Side-chain replacements in a minibinder against a Nocardia asteroides carrier domain-containing protein

Target sequence: MTHAELVSKLVEILGEVTEGAVPPNVDTTGPQSIRALKLTSVKLLAFMVEVEDVLGIEWDDDMAPDTTASFEALAGYIYRQQQEAGAR

Starting binder: SREELREAIRRLYRKVSDELERLGGNLSIEEQVKVVESYMKPYLSKEDIEKIKKEVLKDTDENDPLATFRVILKLISRMLELKVKIQKEKQ

Predicted starting complex, target first:
Amino acid sequence: MTHAELVSKLVEILGEVTEGAVPPNVDTTGPQSIRALKLTSVKLLAFMVEVEDVLGIEWDDDMAPDTTASFEALAGYIYRQQQEAGAR
Amino acid sequence: SREELREAIRRLYRKVSDELERLGGNLSIEEQVKVVESYMKPYLSKEDIEKIKKEVLKDTDENDPLATFRVILKLISRMLELKVKIQKEKQ
Repeated sequence: MTHAELVSKLVEILGEVTEGAVPPNVDTTGPQSIRALKLTSVKLLAFMVEVEDVLGIEWDDDMAPDTTASFEALAGYIYRQQQEAGAR
Repeated sequence: SREELREAIRRLYRKVSDELERLGGNLSIEEQVKVVESYMKPYLSKEDIEKIKKEVLKDTDENDPLATFRVILKLISRMLELKVKIQKEKQ
């Protein structure tokens, strides 16, 4: 998937996990776009679990804190992991 | 195998996430950690559990939801990795 498609997919998943509280037109720009939503840690965990199930990725134990603070950073992490898997 | 470890980690992520949602949305980090402990107590000694908790919770901002869920993910993966390591050493 492209980076832009991953951002869209993340918004879709987050909308499902939050039962519509995060709308499809949410602002995905900037380094704090997920943090700005002020989600609980329980909802953030549910989001990450669903992303792993849908996209078949592995969360790195050592992910940088900023990776999960924005849609763009998180999509970048997923994109890089998919490229590494495809290169094999 | 690595694939079996990753699948066990995914399953426990899901079980913990479902239990946390059932318990309610405003759980403290301490309450969330206890849920992870409850799943791992049959497999790990209390000493090993406390050692991992100390390492993972070091320097964590308990008031930052982004830090909190990352702690929970780390606890799950590190505890399951240790369980598998112990089982391999017994073979």

All structures are modeled, and every statement about binding is a prediction from those models, not a measurement.

1. The first mutant changes binder leucine 66 to phenylalanine and leucine 73 to tyrosine. In the starting design, the initial baseline, these helix 4 residues touch target Arg35, Leu44 and Ala69, and target Leu45, respectively. Predicted binding is greatly reduced. Phe66 reaches target Ile34, while Tyr73 leaves Leu45 for Trp59 and Asp61. Binder Phe69 loses target Leu44, suggesting that the added rings disturb the central packing.

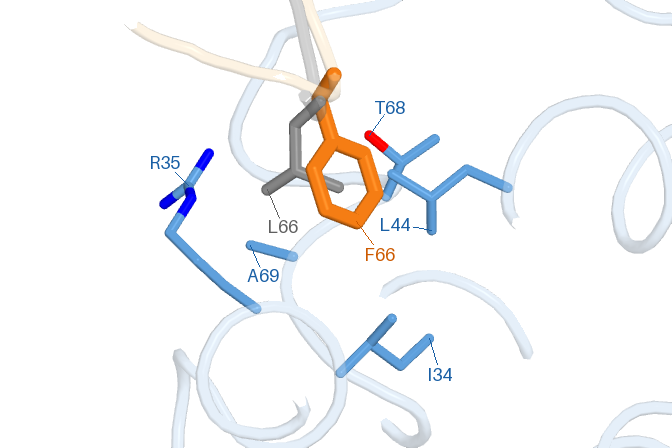
Leucine 66 to phenylalanine beside target Ile34, Arg35 and Leu44, with the old side chain gray, the new one orange and target residues blue. Only one of the repeated predictions is pictured each time, with dashes for its possible hydrogen bonds; the text follows the consensus of the predictions, so the two can differ.

2. Binder helix 1 takes arginine 6 to glutamine and arginine 14 to tyrosine. Arg6 forms salt bridges with target Glu52 and Glu58, and Arg14 with Glu50 and Asp53. The mutant is expected to be a weaker binder. Gln6 still touches Glu58 and Tyr14 hydrogen-bonds to Glu50 and Asp53, but neutral groups probably compensate poorly for lost charge on this acidic surface.

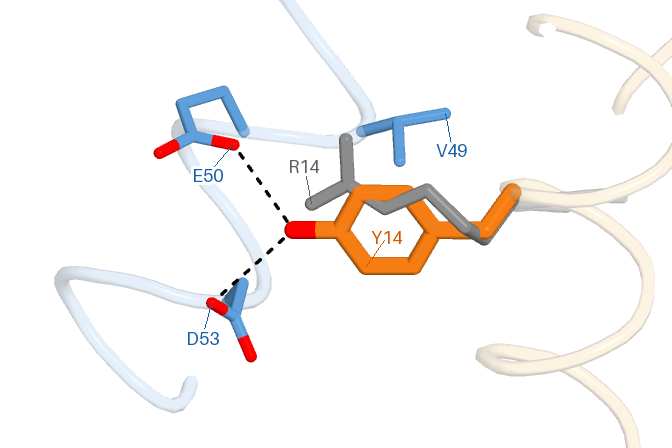
Arginine 14 to tyrosine, with target Val49, Glu50 and Asp53.

3. The replacements are arginine 2 to isoleucine, tyrosine 13 to lysine and glutamine 32 to arginine. The original residues respectively pair with target Glu58, lie against Val49 and Glu52, and hydrogen-bond to Ser41. By the model, this mutant is less likely to bind. Lys13 gains a salt bridge to Glu52, but Ile2 makes no lasting contact and Arg32 trades its hydrogen bond for contact with Val42. The losses may outweigh the new ion pair.

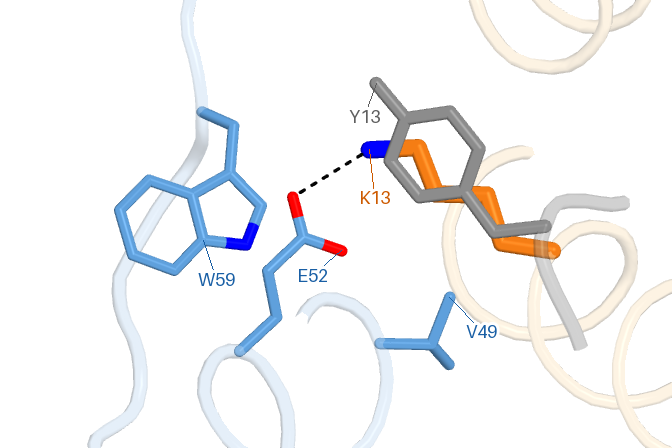
Tyrosine 13 to lysine, with target Val49, Glu52 and Trp59.

4. This mutant combines tyrosine 13 to tryptophan, leucine 66 to tyrosine and phenylalanine 69 to tryptophan. Tyr13 covers target Val49 and Glu52, Leu66 lies by Arg35, and Phe69 contacts Leu44, Leu45, Met48 and Thr68. Predicted binding is reduced. Both tryptophans reach target Trp59, and Tyr66 hydrogen-bonds to the target backbone at Ile34 and Leu39. However, binder Leu73 loses Leu45 and binder Arg6 loses Glu52, so the extra bulk may displace neighbors.

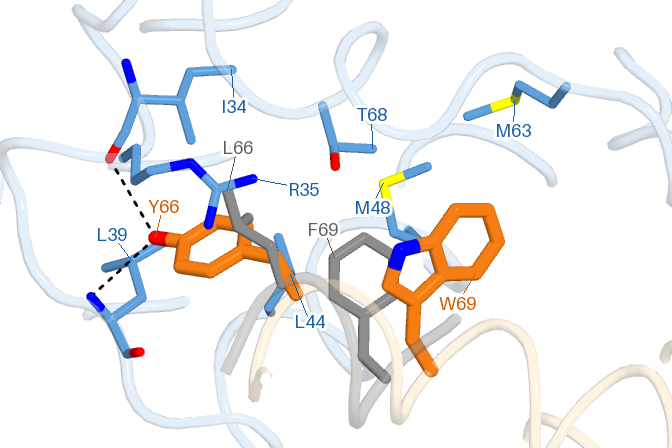
Phenylalanine 69 to tryptophan and leucine 66 to tyrosine, with target Ile34, Arg35, Leu39, Leu44 and Met48.

5. Arginine 14 to glutamine is paired with aspartate 64 to tyrosine. Arg14 bridges to target Glu50 and Asp53, and Asp64, in a binder loop, to target Arg35. The mutant is far less likely to bind, by the model. No reliable binding arrangement emerges, so new contacts cannot be described. Removing salt bridges at two separate sites is a plausible cause.

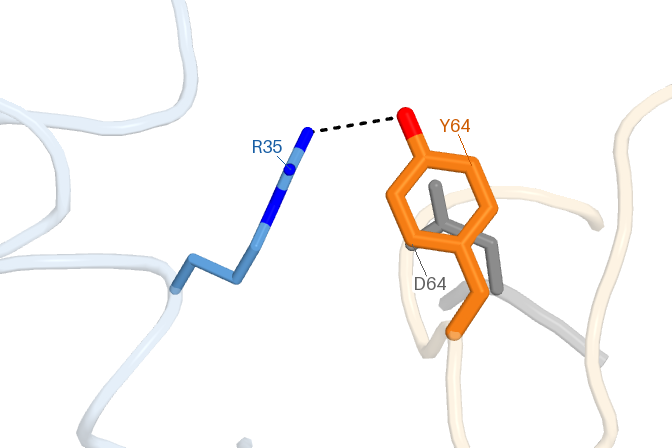
Aspartate 64 to tyrosine, with target Arg35.

6. The binder receives glutamate 21 to leucine, asparagine 26 to methionine and proline 65 to leucine. Glu21 pairs with target Lys43, Asn26 grazes Thr40, and Pro65 rests on Ser41. Predicted binding falls sharply. Leu21 touches target Val42 and Ala46, and both Met26 and Leu65 touch Thr40, but binder Phe69 loses target Leu44 and Thr68. Removing the rigid proline at the start of helix 4 may unsettle that packing.

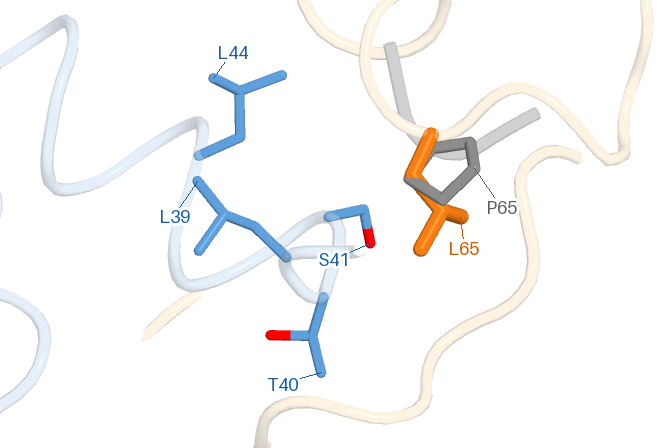
Proline 65 to leucine, with target Leu39, Thr40, Ser41 and Leu44.

7. Here the replacements are tyrosine 13 to arginine and binder threonine 68 to valine. Tyr13 lies against target Val49 and Glu52, and the threonine against Ser41. Predicted binding is improved, and this mutant becomes the baseline. Arg13 forms a salt bridge with Glu52, which binder Arg6 gives up. Val68 keeps the Ser41 contact, and binder Arg70 moves its hydrogen bond from the target's Met63 backbone to its Thr68. Better charge pairing or a less polar packing surface could be responsible.

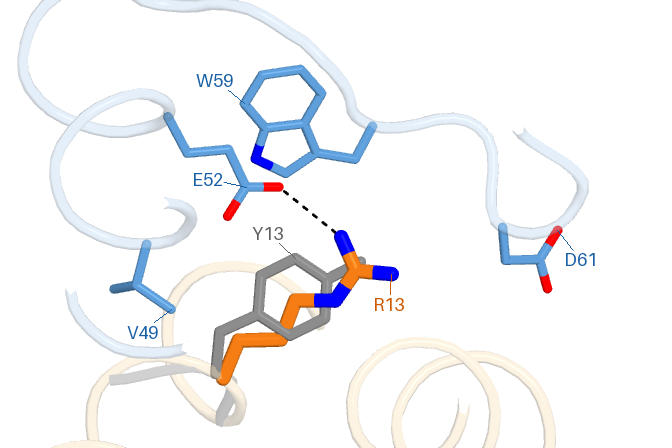
Tyrosine 13 to arginine, with target Val49, Glu52, Trp59 and Asp61.

8. The next mutant carries glutamate 30 to alanine, lysine 51 to arginine and serine 77 to alanine. Only Ser77 approaches the target, brushing Asp61. Predicted binding is essentially unchanged, and the baseline is kept. None of the new side chains makes a persistent target contact, consistent with positions that contribute little to the interface.

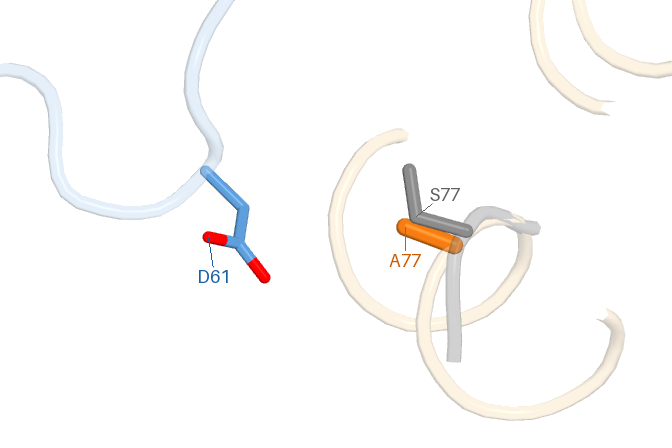
Serine 77 to alanine, with target Asp61.

9. Helix 1 takes arginine 6 to phenylalanine, arginine 14 to leucine and glutamate 21 to glutamine. These residues pair with target Glu58, with Glu50 and Asp53, and with Lys43, respectively. A much weaker binder is expected. Phe6 still touches Glu58, Leu14 touches Val49 and Gln21 meets Ala46, but all their salt bridges disappear. Nonpolar contact seems an inadequate substitute for charge near the target's carboxylates.

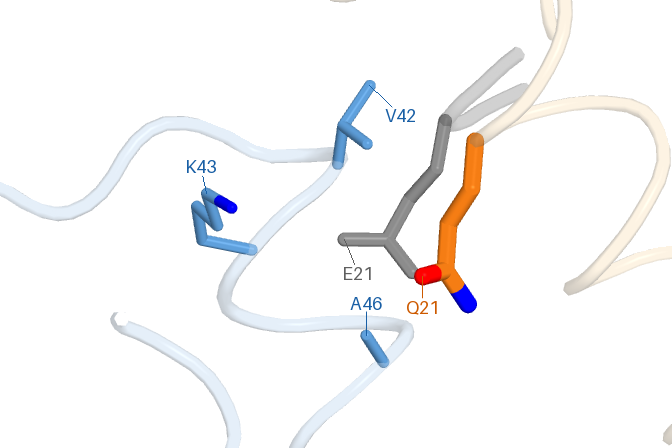
Glutamate 21 to glutamine, with target Val42, Lys43 and Ala46.

10. Helix 4 receives leucine 66 to phenylalanine, phenylalanine 69 to tyrosine and lysine 74 to aspartate. Leu66 and Phe69 share target Leu44, while Lys74 touches Asp61. The model makes binding less likely. Phe66 adds target Ile34 and Tyr69 hydrogen-bonds to target Thr68, but Asp74 puts a negative charge beside Asp61, and binder Arg78 loses its salt bridge there. Repulsion probably contributes.

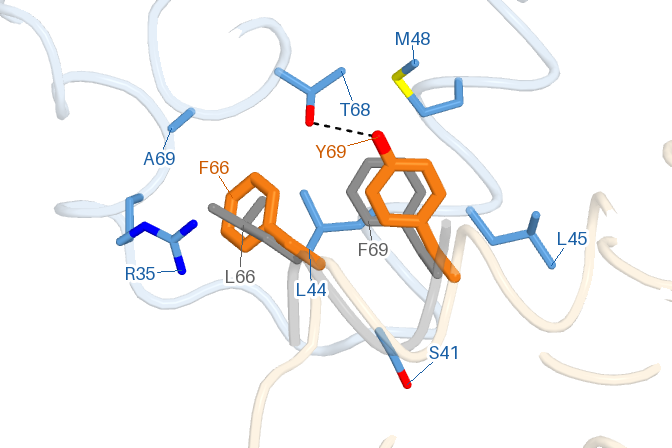
Phenylalanine 69 to tyrosine and leucine 66 to phenylalanine, with target Arg35, Leu44, Leu45, Met48 and Thr68.

11. This mutant joins proline 65 to leucine, phenylalanine 69 to tyrosine and leucine 73 to isoleucine. Pro65 contacts target Thr40 and Ser41, Phe69 spans Ser41 and the hydrophobic patch around Leu44, and Leu73 touches Leu45. Predicted binding is strongly reduced. Ile73 retains Leu45, but neither Leu65 nor Tyr69 holds Ser41. Proline loss is again a suspect, although the tyrosine's polar hydroxyl may also matter.

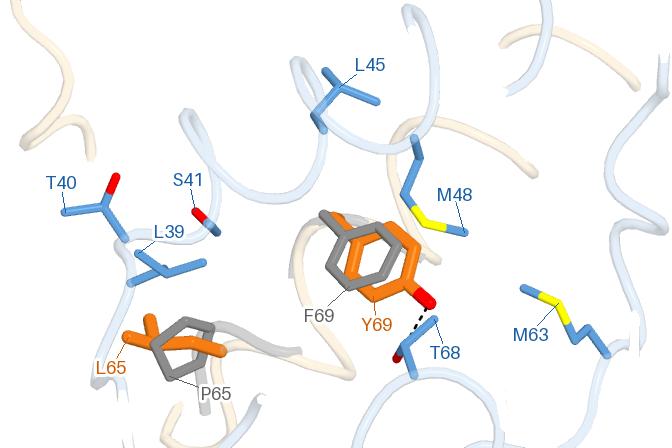
Phenylalanine 69 to tyrosine and proline 65 to leucine, with target Thr40, Ser41, Leu45, Met48 and Thr68.

12. Glutamate 21 to glutamine is combined with isoleucine 86 to leucine. Glu21 pairs with target Lys43, whereas Ile86 has no stable target contact. The mutant is expected to bind about as well as the baseline, which stays. Gln21 exchanges the salt bridge for contact with Ala46, and Leu86 remains uninvolved. The Lys43 pairing thus appears dispensable, pointing to the arginine replacements as the trouble in mutant 9.

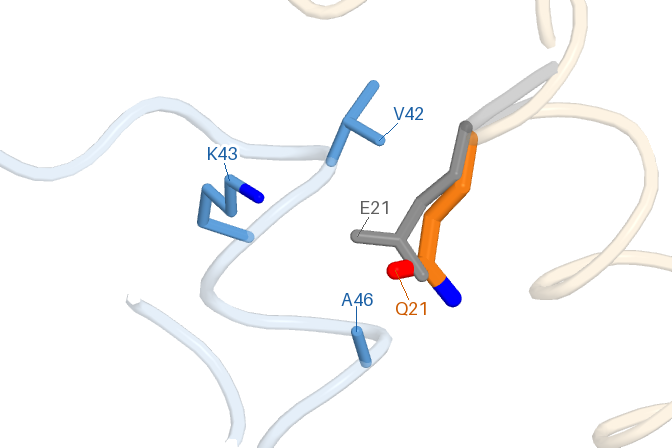
Glutamate 21 to glutamine, with target Val42, Lys43 and Ala46.

13. The binder takes arginine 10 to glutamate and arginine 13 to lysine. Arg10 touches target Glu52 and hydrogen-bonds to the Ile57 backbone, while Arg13 bridges to Glu52. Binding is predicted to be far weaker. Lys13 preserves the salt bridge, but Glu10 makes no consistent contact. Reversing a charge opposite an acidic surface is a likely cause, though lysine may also be a poorer partner than arginine.

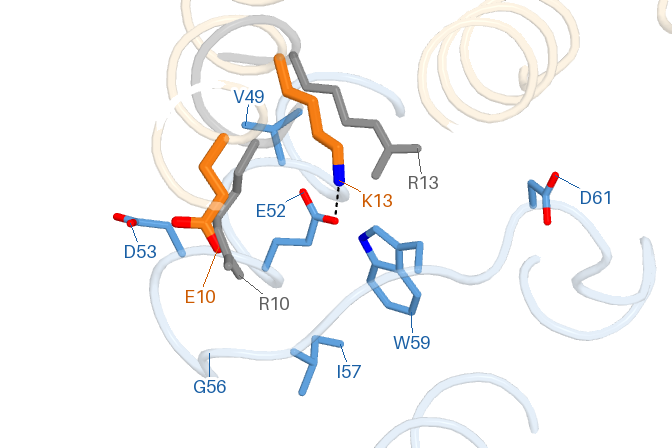
Arginine 13 to lysine and arginine 10 to glutamate, with target Glu52, Asp53 and Ile57.

14. Arginine 10 to glutamate is now paired with leucine 73 to valine. Arg10 contacts target Glu52 and Ile57, and Leu73 contacts Leu45. The expected result is a weaker binder. Glu10 sits near the like-charged Glu52, and the shorter Val73 scarcely reaches Leu45. Repulsion and looser packing could each contribute.

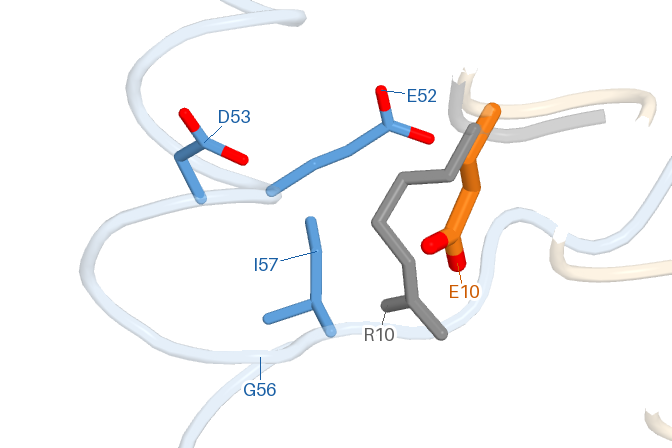
Arginine 10 to glutamate, with target Glu52, Asp53, Gly56 and Ile57.

15. This mutant has arginine 10 to glutamate, leucine 66 to tyrosine and phenylalanine 69 to methionine. Arg10 lies against target Glu52, Leu66 against Arg35, Leu44 and Ala69, and Phe69 against the Leu44 patch. Predicted binding is reduced. Tyr66 hydrogen-bonds to the target backbone at Ile34 and Arg35, and Met69 keeps most of the ring's contacts. Glu10 again faces Glu52, and that repulsion may mask any benefit elsewhere.

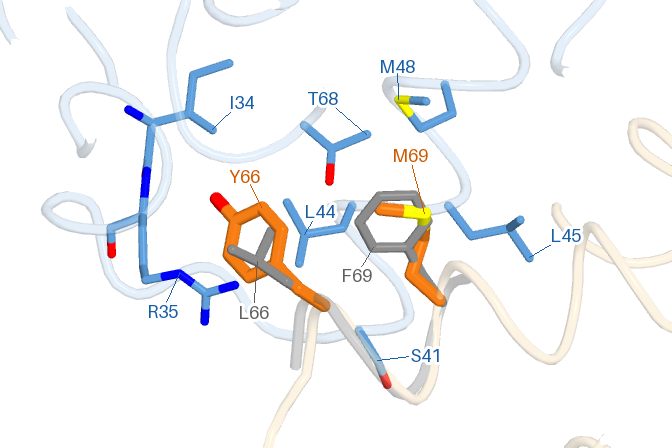
Phenylalanine 69 to methionine and leucine 66 to tyrosine, with target Ile34, Arg35, Leu44, Leu45 and Met48.

16. The replacements are arginine 10 to tyrosine, arginine 14 to glutamate and leucine 66 to arginine. The two original arginines face target Glu50, Glu52 and Asp53, while Leu66 touches Arg35 and Leu44. By the model, binding becomes much less likely. Tyr10 lies on Glu52 and Asp53, and Glu14 retains only Val49. Arg66 brings positive charge next to target Arg35, which loses its salt bridge with binder Asp64. Charge matching appears to suffer at both sites.

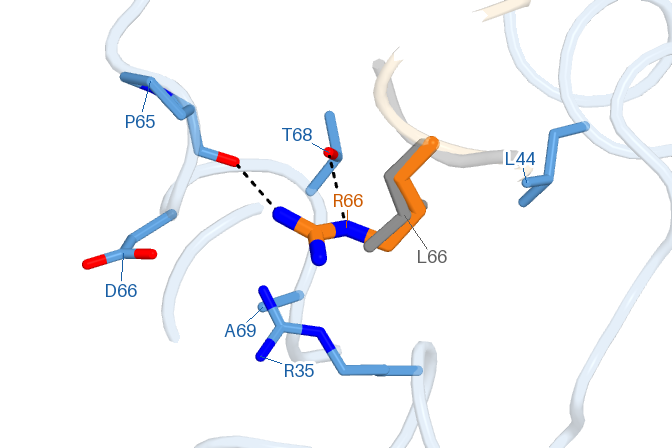
Leucine 66 to arginine, with target Arg35, Leu44, Pro65 and Thr68.

17. The binder receives alanine 8 to glycine, phenylalanine 69 to methionine and isoleucine 72 to leucine. Ala8 has no regular target contact, Phe69 touches target Ser41, Leu44, Leu45, Met48 and Thr68, and Ile72 only skims Leu45. This mutant is expected to be a stronger binder and becomes the baseline. Gly8 stays out of contact, Met69 keeps all those partners except Ser41, and Leu72 settles against Leu45. Binder Leu66 and Arg70 also pack against target Thr68. Flexible methionine and a reshaped neighbor may allow a closer fit, though no replacement is tested alone.

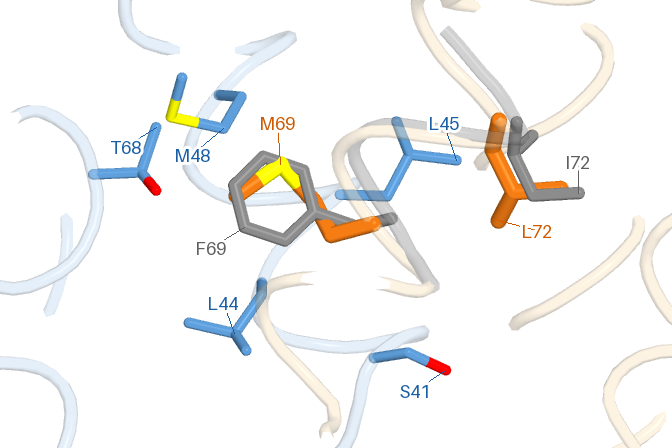
Phenylalanine 69 to methionine and isoleucine 72 to leucine, with target Leu44, Leu45, Met48 and Thr68.

18. Arginine 13 to glutamine is combined with valine 68 to tyrosine. Arg13 pairs with target Glu52, and Val68 rests on Ser41. Predicted binding declines. Gln13 only grazes Val49 and Glu52, and Tyr68 hardly meets Ser41 despite its size. The lost salt bridge and the poorer fit are both plausible causes.

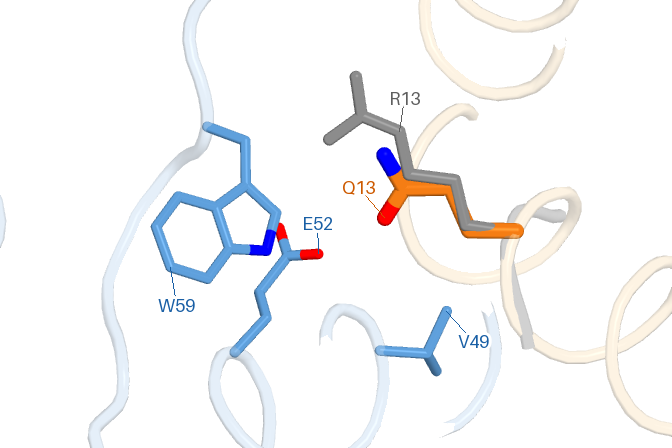
Arginine 13 to glutamine, with target Val49, Glu52 and Trp59.

19. This mutant carries glycine 25 to threonine and leucine 73 to isoleucine. Gly25, in a binder loop, brushes target Thr40, and Leu73 touches Leu45. Predicted binding is about the same, so the baseline stands. Thr25 packs against Thr40 and Ile73 extends to Met48 and Trp59; why these additions bring no gain is unclear. Isoleucine appears tolerated here, making it an unlikely cause of the drop in mutant 11.

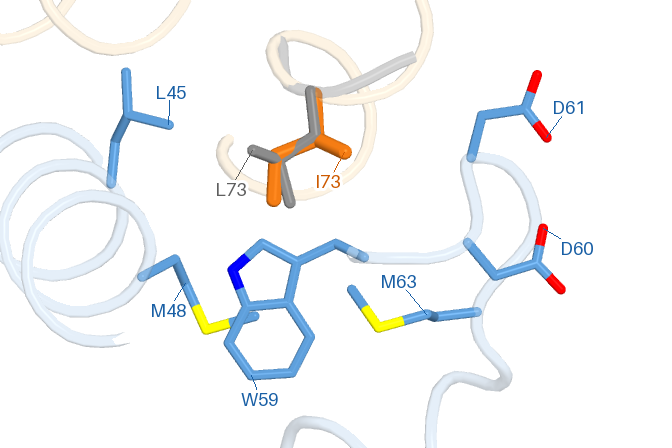
Leucine 73 to isoleucine, with target Leu45, Met48 and Trp59.

The best design is mutant 17, with a confidently modeled interface and predicted binding far better than the starting design's. It carries Arg13 and Val68 from mutant 7, together with Gly8, Met69 and Leu72.

Final binder: SREELREGIRRLRRKVSDELERLGGNLSIEEQVKVVESYMKPYLSKEDIEKIKKEVLKDTDENDPLAVMRVLLKLISRMLELKVKIQKEKQ

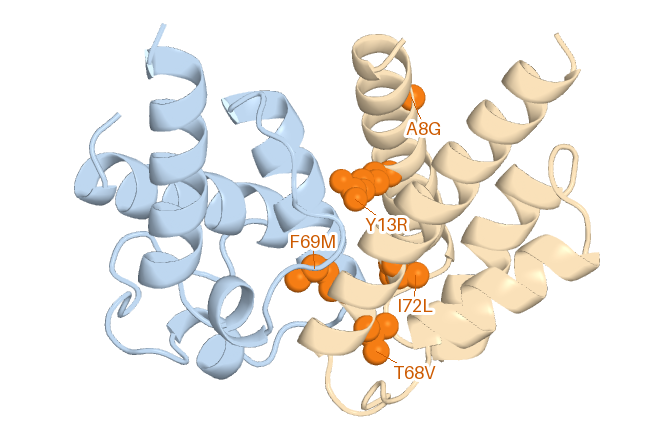
The final complex, with the target pale blue, the binder pale orange and side chains that differ from the start as orange spheres.

The predictions favor moderately sized nonpolar side chains on helix 4 over target Leu44, Leu45, Met48 and Thr68: leucine at binder positions 66 and 72, methionine at 69, and leucine or isoleucine at 73. Binder Pro65 and Val68 suit the edge at target Ser41, where Gln32 adds a hydrogen bond. Around this core, the models favor complementary charge: arginines at binder positions 6, 10, 13 and 14 facing target Glu50, Glu52, Asp53 and Glu58, binder Lys74 and Arg78 facing Asp61 and Asp62, and binder Asp64 facing Arg35. The Glu21 salt bridge appears optional.

The predictions disfavor mutants with acidic residues at binder positions 10, 14 or 74, arginine at 66, loss of Pro65, or new aromatic side chains at 66, 68, 69 or 73, even when contacts are added. Because every mutant combines replacements, these preferences are inferred from patterns across designs.